The target was a four-helix bundle protein from a Candidatus Woesearchaeota archaeon, possibly just one domain of it: MAQNYKQLRIWKRSFELALKVYKITAKFPKSEKYNLTAQIRRAATSISTNIAEGASRHTARDFIRFLHQSYGSLKEAENLLLLSKELKYLLVKDFQPLQKEIDEIARMIYRFIERIKG

The starting design was a 63-residue minibinder: SPVAALVKSQFRRVSGGSVNRKQRRLFERLEPADDDDAVDVVLEYLEENGFFLFFDDDDDDDE

Predicted complex (target, then binder):
Amino acid sequence: MAQNYKQLRIWKRSFELALKVYKITAKFPKSEKYNLTAQIRRAATSISTNIAEGASRHTARDFIRFLHQSYGSLKEAENLLLLSKELKYLLVKDFQPLQKEIDEIARMIYRFIERIKG
Amino acid sequence: SPVAALVKSQFRRVSGGSVNRKQRRLFERLEPADDDDAVDVVLEYLEENGFFLFFDDDDDDDE
Repeated sequence: MAQNYKQLRIWKRSFELALKVYKITAKFPKSEKYNLTAQIRRAATSISTNIAEGASRHTARDFIRFLHQSYGSLKEAENLLLLSKELKYLLVKDFQPLQKEIDEIARMIYRFIERIKG
Repeated sequence: SPVAALVKSQFRRVSGGSVNRKQRRLFERLEPADDDDAVDVVLEYLEENGFFLFFDDDDDDDE
């Protein structure tokens, strides 16, 4: 119930990432609309969704489980973005900032999980 | 638009179901925007407002 400024910060960064993913994937080929584009967008939005869902839970155990799910979604999005770069749908100059942000969010989630564990 | 729907859903989830004054003003800006413009509007608002999106009484001070 009570919100923590740190969980809001991780949520905000994750949601900003998802918005950037929507913008970048809008330029992907139409043939990918229901395939790669949809998969990346689903993974990216799941990052912030899981943080928000976990934050609404009443136990640290439940919150940690959702944070692990968020971390998994973050890695899925990274792998699919890397694939998009290899397929030349995404330029290296556009991929590198996304990868850097993903790494930062991953470290924030990891540190938060460790803090909750005590 | 799909982006506007996403934004509304996410903010409601973080805020526990309620919409504060800053969120309502943001949603109003999103209604006429297409998805590309909506992304830019939300990114700009998050950069400018940070935590203020969740605390109504601060939006009149500096930003």

The site was a helical face of the target, with W11, F15, L19 and Y22 exposed beside T45, S48, T49 and A52. The binder covered it with helices 1 and 3 and a loop. All structures and binding effects here were computed, not measured, and could be wrong. Each mutant was compared with its parent, the best design up to that point.

## Mutant 1: Q10->H, F55->L

Binder Q10 hydrogen-bonded to target W11, S48 and T49 and lay against F15, while binder F55 touched target Y5. The predicted takeaway was that binding deteriorated. The mutant could not be placed reliably. Histidine may not reproduce glutamine's hydrogen bonds, though neither change was tested alone.

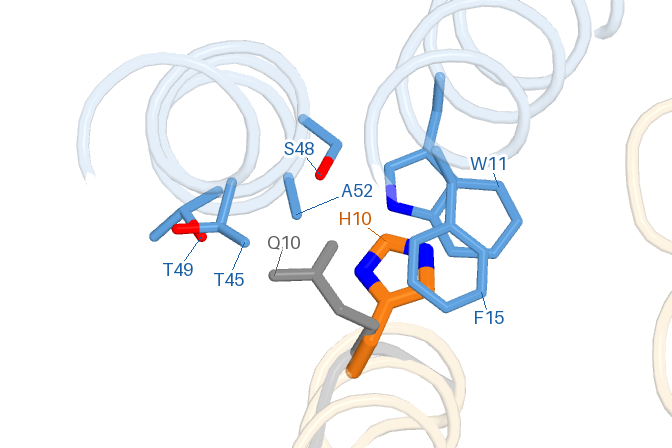
Q10->H overlaid on the parent's pose near target W11, F15, S48 and T49, with the old side chain gray, the new one orange and target residues blue. Throughout, dashed lines are the polar contacts of just the one model drawn; only those that persist from model to model count as bonds in the text.

## Mutant 2: F11->A

Binder F11 rested against target W11 and F15. When alanine was introduced, predicted binding weakened. No dependable pose emerged, probably because a methyl group cannot cover two aromatic rings.

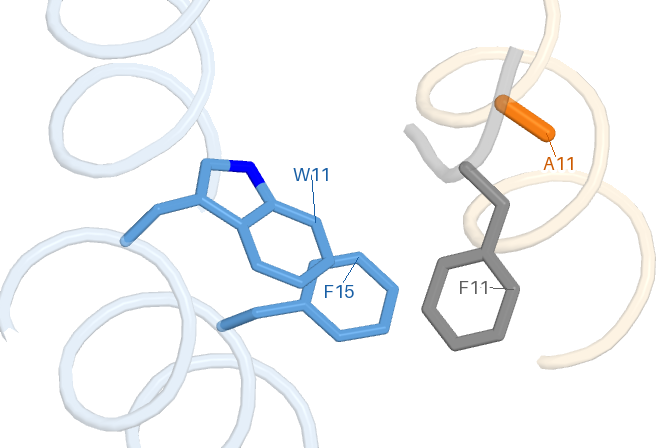
F11->A beside target W11 and F15.

## Mutant 3: R13->H

Binder R13 lay across target T49 and A52 and formed a salt bridge with E53. The computed outcome against the parent was negative, and the pose became uncertain. Either the lost charge or an awkwardly fitting ring could have been responsible.

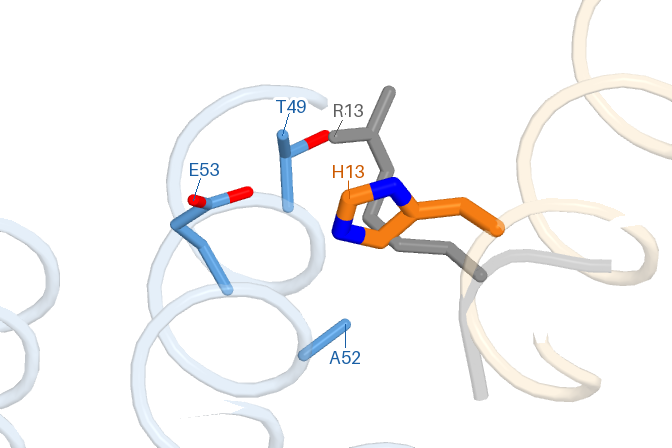
R13->H near target T49, A52 and E53.

## Mutant 4: L43->K, E47->Y

Binder L43 contacted target E16 and L19, and binder E47 sat close to the like charge of that same E16. The pair seemed to hurt predicted binding, leaving no clear pose. Putting a charge beside target L19 may have cost more than relieving the repulsion gained.

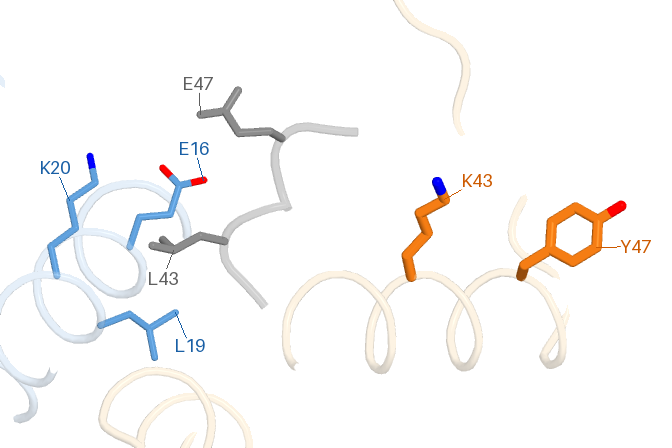
L43->K and E47->Y overlaid on the parent's pose near target E16, L19 and K20.

## Mutant 5: V14->I

Binder V14, in helix 1, touched only target W11. Here the takeaway was a large improvement in predicted binding, and the mutant became the parent. Isoleucine reached target L8 and A52 as well as W11, and its backbone hydrogen-bonded to Q3. Elsewhere, binder V42 met target F15 and binder D36 paired with target K23. The extra carbon probably filled a hydrophobic space that valine left open.

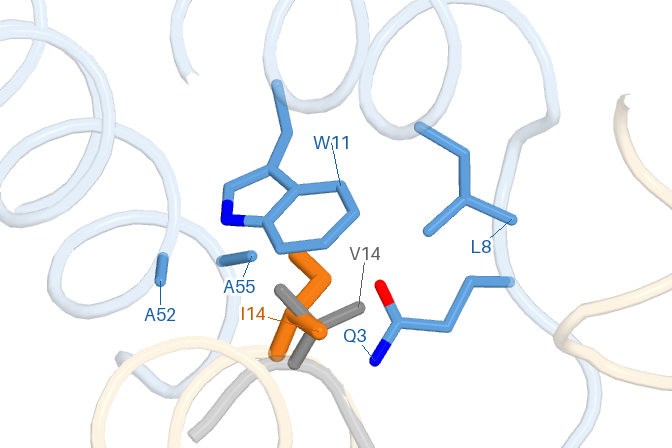
V14->I among target Q3, L8, W11 and A52.

## Mutant 6: F52->D

Binder F52, in the loop, had no lasting contact with the target. With aspartate introduced, modelled binding improved, and the change was kept. D52 made no steady contact either. Binder L46 gained packing on target K12, while the binder's F11 lost target F15 and its D36 lost K23. These shifts did not explain the gain.

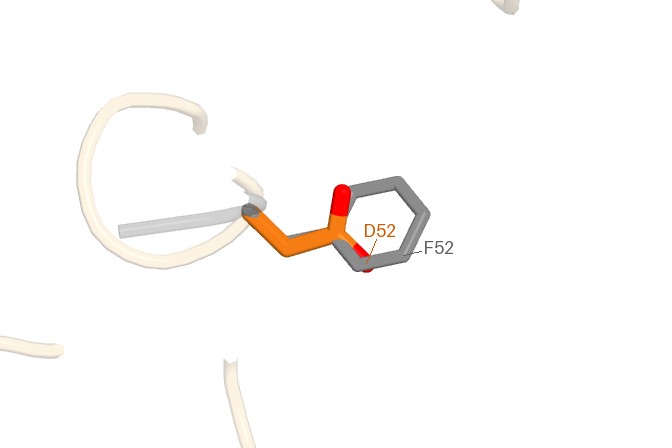
F52->D, with no target residue near enough to draw.

## Mutant 7: L46->Q

Binder L46, in helix 3, sat against target K12, F15 and E16, with a backbone hydrogen bond to K12. The computed result was strongly negative, with no trustworthy pose. A polar amide was probably a poor partner for that phenyl ring and the aliphatic stems flanking it.

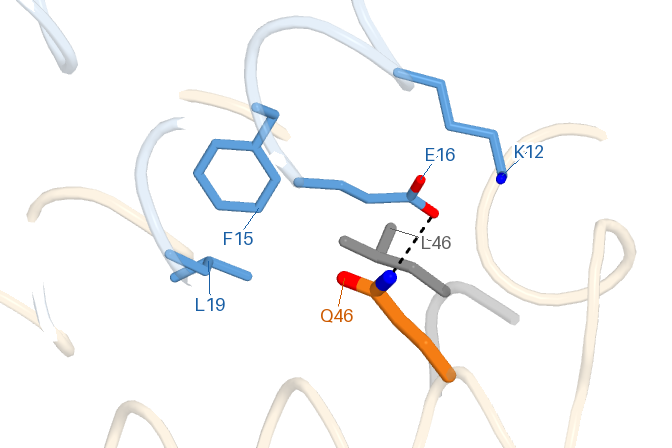
L46->Q beside target K12, F15 and E16.

## Mutant 8: V7->D, Q10->N, L46->K

Binder V7, Q10 and L46 all touched target F15, and Q10 also hydrogen-bonded to target W11, S48, T49 and the T45 backbone. These changes seemed to hurt predicted binding badly, and the complex lost definition. Charges around F15 and a shorter amide at position 10 were all plausible causes.

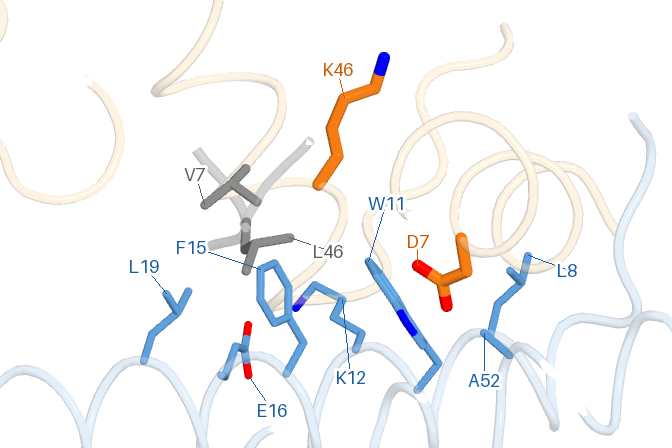
L46->K and V7->D overlaid on the parent's pose near target W11, K12, F15 and E16.

## Mutant 9: I14->L, F55->L, E63->K

Binder I14 contacted target L8, W11 and A52, whereas binder F55 and E63 had no steady partners in this parent. The upshot was poorer predicted binding. L14 held target W11 and A52 but missed L8, and the other new residues stayed clear. Binder Q10 lost its bond to target T45, and binder F54 left target W11. Leucine's different branching may have fitted less well, although it was not isolated.

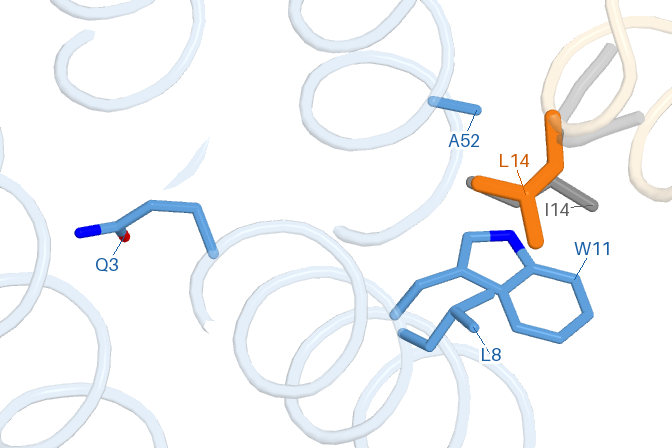
I14->L among target L8, W11 and A52.

## Mutant 10: R13->A

Binder R13 still lay on target T49 and paired with E53. When alanine went in, predicted binding was essentially unchanged, and the parent stayed. A13 only grazed target A52, while binder F11 regained target F15. The salt bridge thus looked dispensable, suggesting that histidine's earlier trouble lay in its ring.

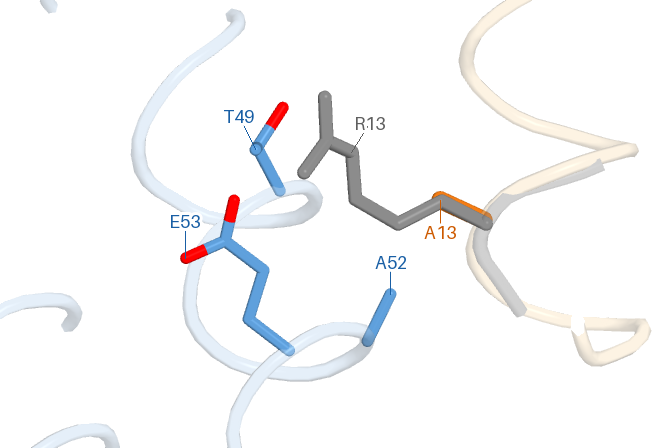
R13->A near target T49, A52 and E53.

## Mutant 11: P2->E, L6->M, L53->V

Binder L6 touched target Y22 and T45, while binder P2 and L53 made no regular contact. The computed outcome was positive, and all three changes were carried forward. E2 lay against target Y22 and formed a salt bridge with R41, M6 added target F15 and L19, and V53 remained unengaged. Binder Q10 lost its bond to target W11. The charge pair and methionine's flexible reach could both have helped, but their shares were not separable.

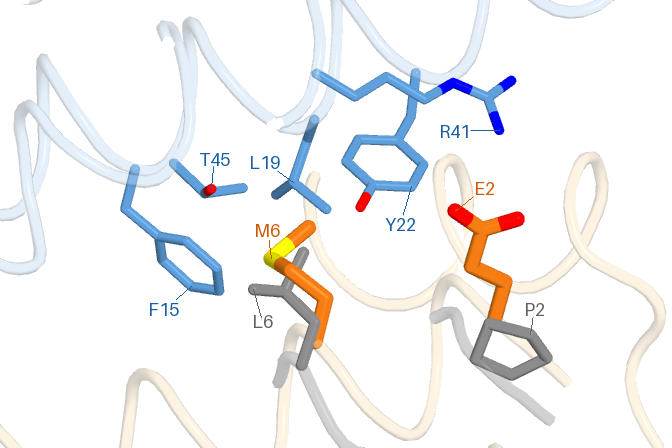
L6->M and P2->E near target F15, L19, Y22, R41 and T45.

## Mutant 12: K8->E, E63->Q

Neither binder K8 nor E63 engaged the target. The changes seemed not to matter for predicted binding and were not kept. The replacements also stayed off the interface, which probably explained the tolerance.

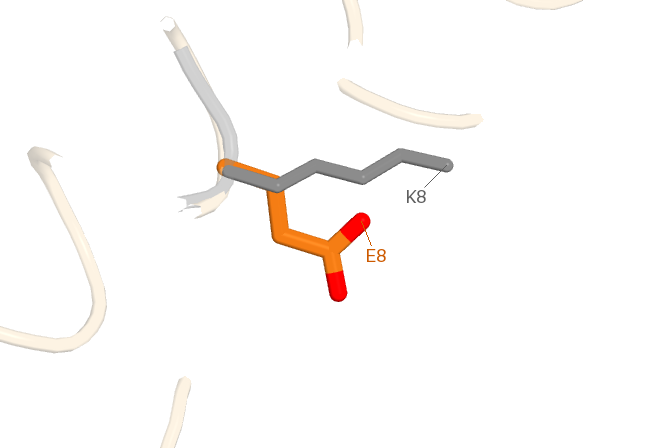
K8->E, with no target residue within drawing range.

## Mutant 13: V42->D, L43->H, F51->W

Binder V42 touched target F15 and L19, binder L43 touched target E16 and L19, and binder F51 nestled among target Y5, L8, R9 and K12. The takeaway was a steep fall in predicted binding, with no settled pose. Polar groups on the hydrophobic patch were likely costly, and tryptophan may have crowded the loop.

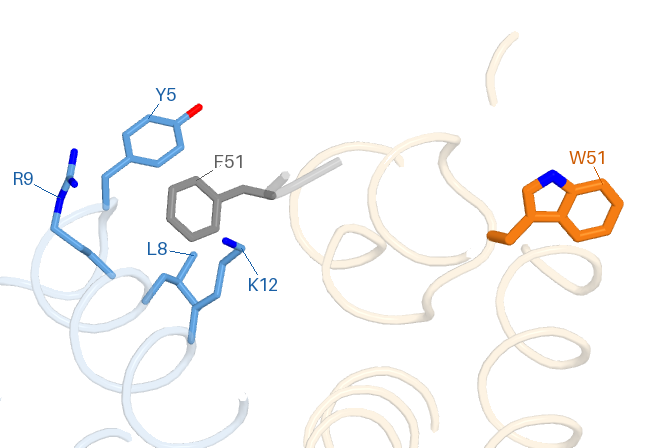
F51->W overlaid on the parent's pose near target Y5, L8, R9 and K12.

## Mutant 14: V39->F

Binder V39 sat against target L19 and K23. Introducing phenylalanine greatly weakened modelled binding and left the placement unresolved. Since the side chain remained hydrophobic, excess bulk was the likely problem.

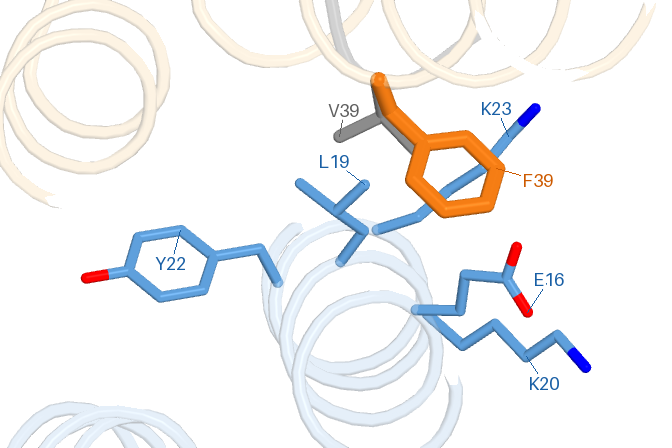
V39->F near target L19, Y22 and K23.

## Mutant 15: V3->Y, I14->L

Binder V3 touched target Y22, and binder I14 spanned target L8, W11 and A52. The computed outcome was sharply negative, and the binder shifted. Y3 contacted target L19 and Y22, L14 again missed target L8, and binder Q10 gained contacts. However, binder E2 and M6 both left target Y22, and the bridge to R41 broke. Tyrosine may have pried that end of helix 1 away, with leucine possibly adding to the loss.

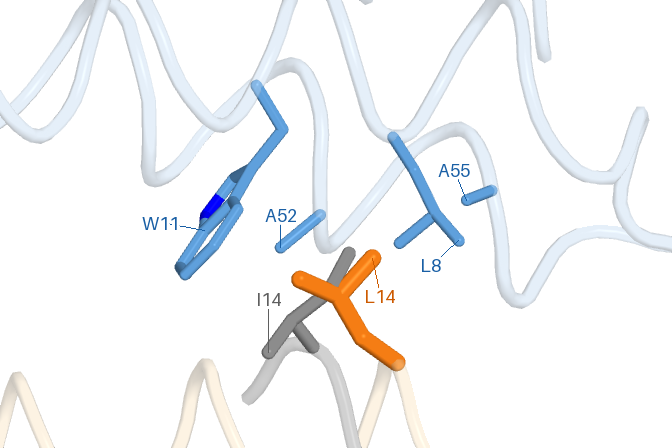
I14->L near target L8, W11, A52 and A55.

## Mutant 16: I14->V, L43->R

Binder I14 bridged target L8, W11 and A52, and binder L43 lay on target E16 and L19. Together the changes seemed very harmful to predicted binding, and no reliable pose was found. Restoring valine probably undid the earlier gain, so arginine's own effect remained unclear.

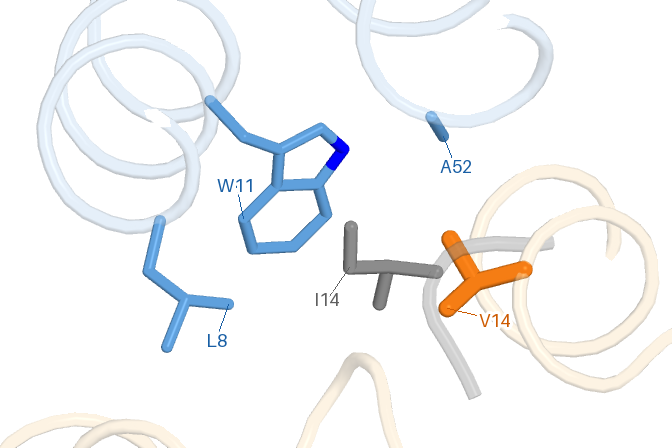
I14->V among target L8, W11 and A52.

## Mutant 17: R13->A, Y45->F

Binder R13 contacted target T49 and E53, while binder Y45, in helix 3, had no steady target partner. The predicted takeaway was improved binding, and both changes were kept. A13 just brushed target A52, and F45 stayed off the interface. Alanine alone had been neutral in an earlier parent, hinting at an indirect effect of F45, but the contacts offered no explanation.

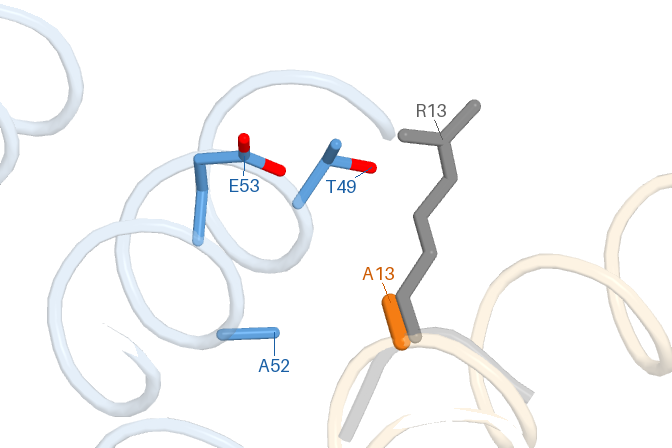
R13->A beside target T49, A52 and E53.

## Mutant 18: D36->V

Binder D36 formed a salt bridge with target K23. When valine was introduced, predicted binding weakened. V36 still touched that lysine but could not pair with its charge, the likely reason for the loss. Binder L46 also lost its packing against target K12.

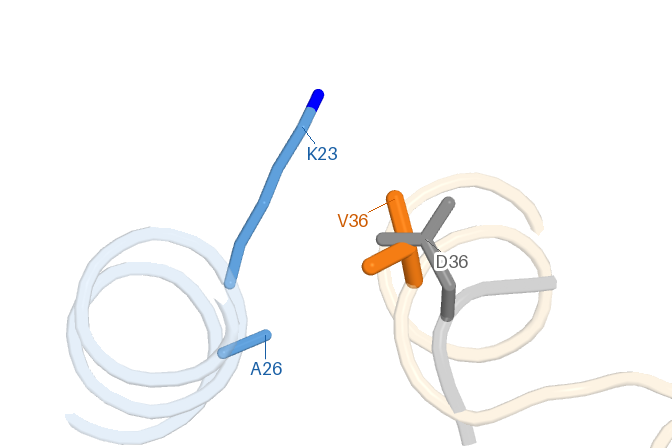
D36->V near target K23 and A26.

## What the predictions favored

The best design was mutant 17, carrying P2->E, L6->M, R13->A, V14->I, Y45->F, F52->D and L53->V. It had a confidently modelled interface and far better predicted binding than the start.

Its sequence was: SEVAAMVKSQFRAISGGSVNRKQRRLFERLEPADDDDAVDVVLEFLEENGFDVFFDDDDDDDE

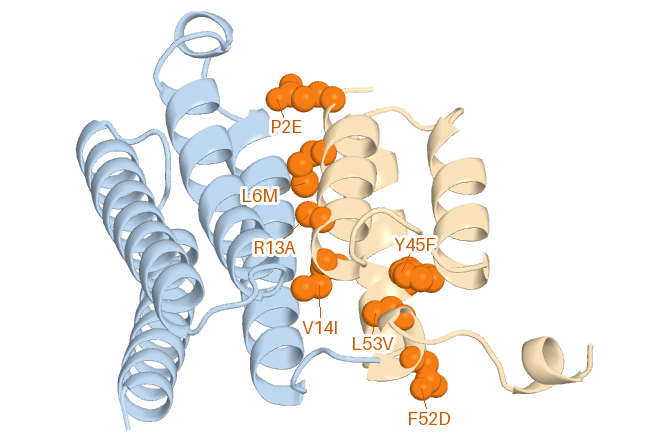
The final complex, with the target pale blue, the binder pale orange and side chains that differ from the start as orange spheres.

The predictions favored close hydrophobic cover of target W11, F15 and L19, supplied by binder M6, V7, F11, I14, V39, V42, L43 and L46. The clearest preferences were isoleucine at 14, reaching target L8 and A52, an aromatic rather than alanine at 11, a compact residue at 39 and leucine at 46. Binder V3 met target Y22, and loop residues F51 and F54 covered the area around target L8.

Polar groups suited specific partners. Binder Q10 hydrogen-bonded to target T45, S48 and T49, and acids at binder 2, 36 and 40 faced target R41 and K23. Binder 13 needed no salt bridge, accepting alanine though not histidine.

The models argued against polar or charged residues on the hydrophobic patch, extra bulk at binder 39 and loss of the acid at 36. They also cautioned against replacing Q10 or enlarging V3, though those changes were only seen in combination with others.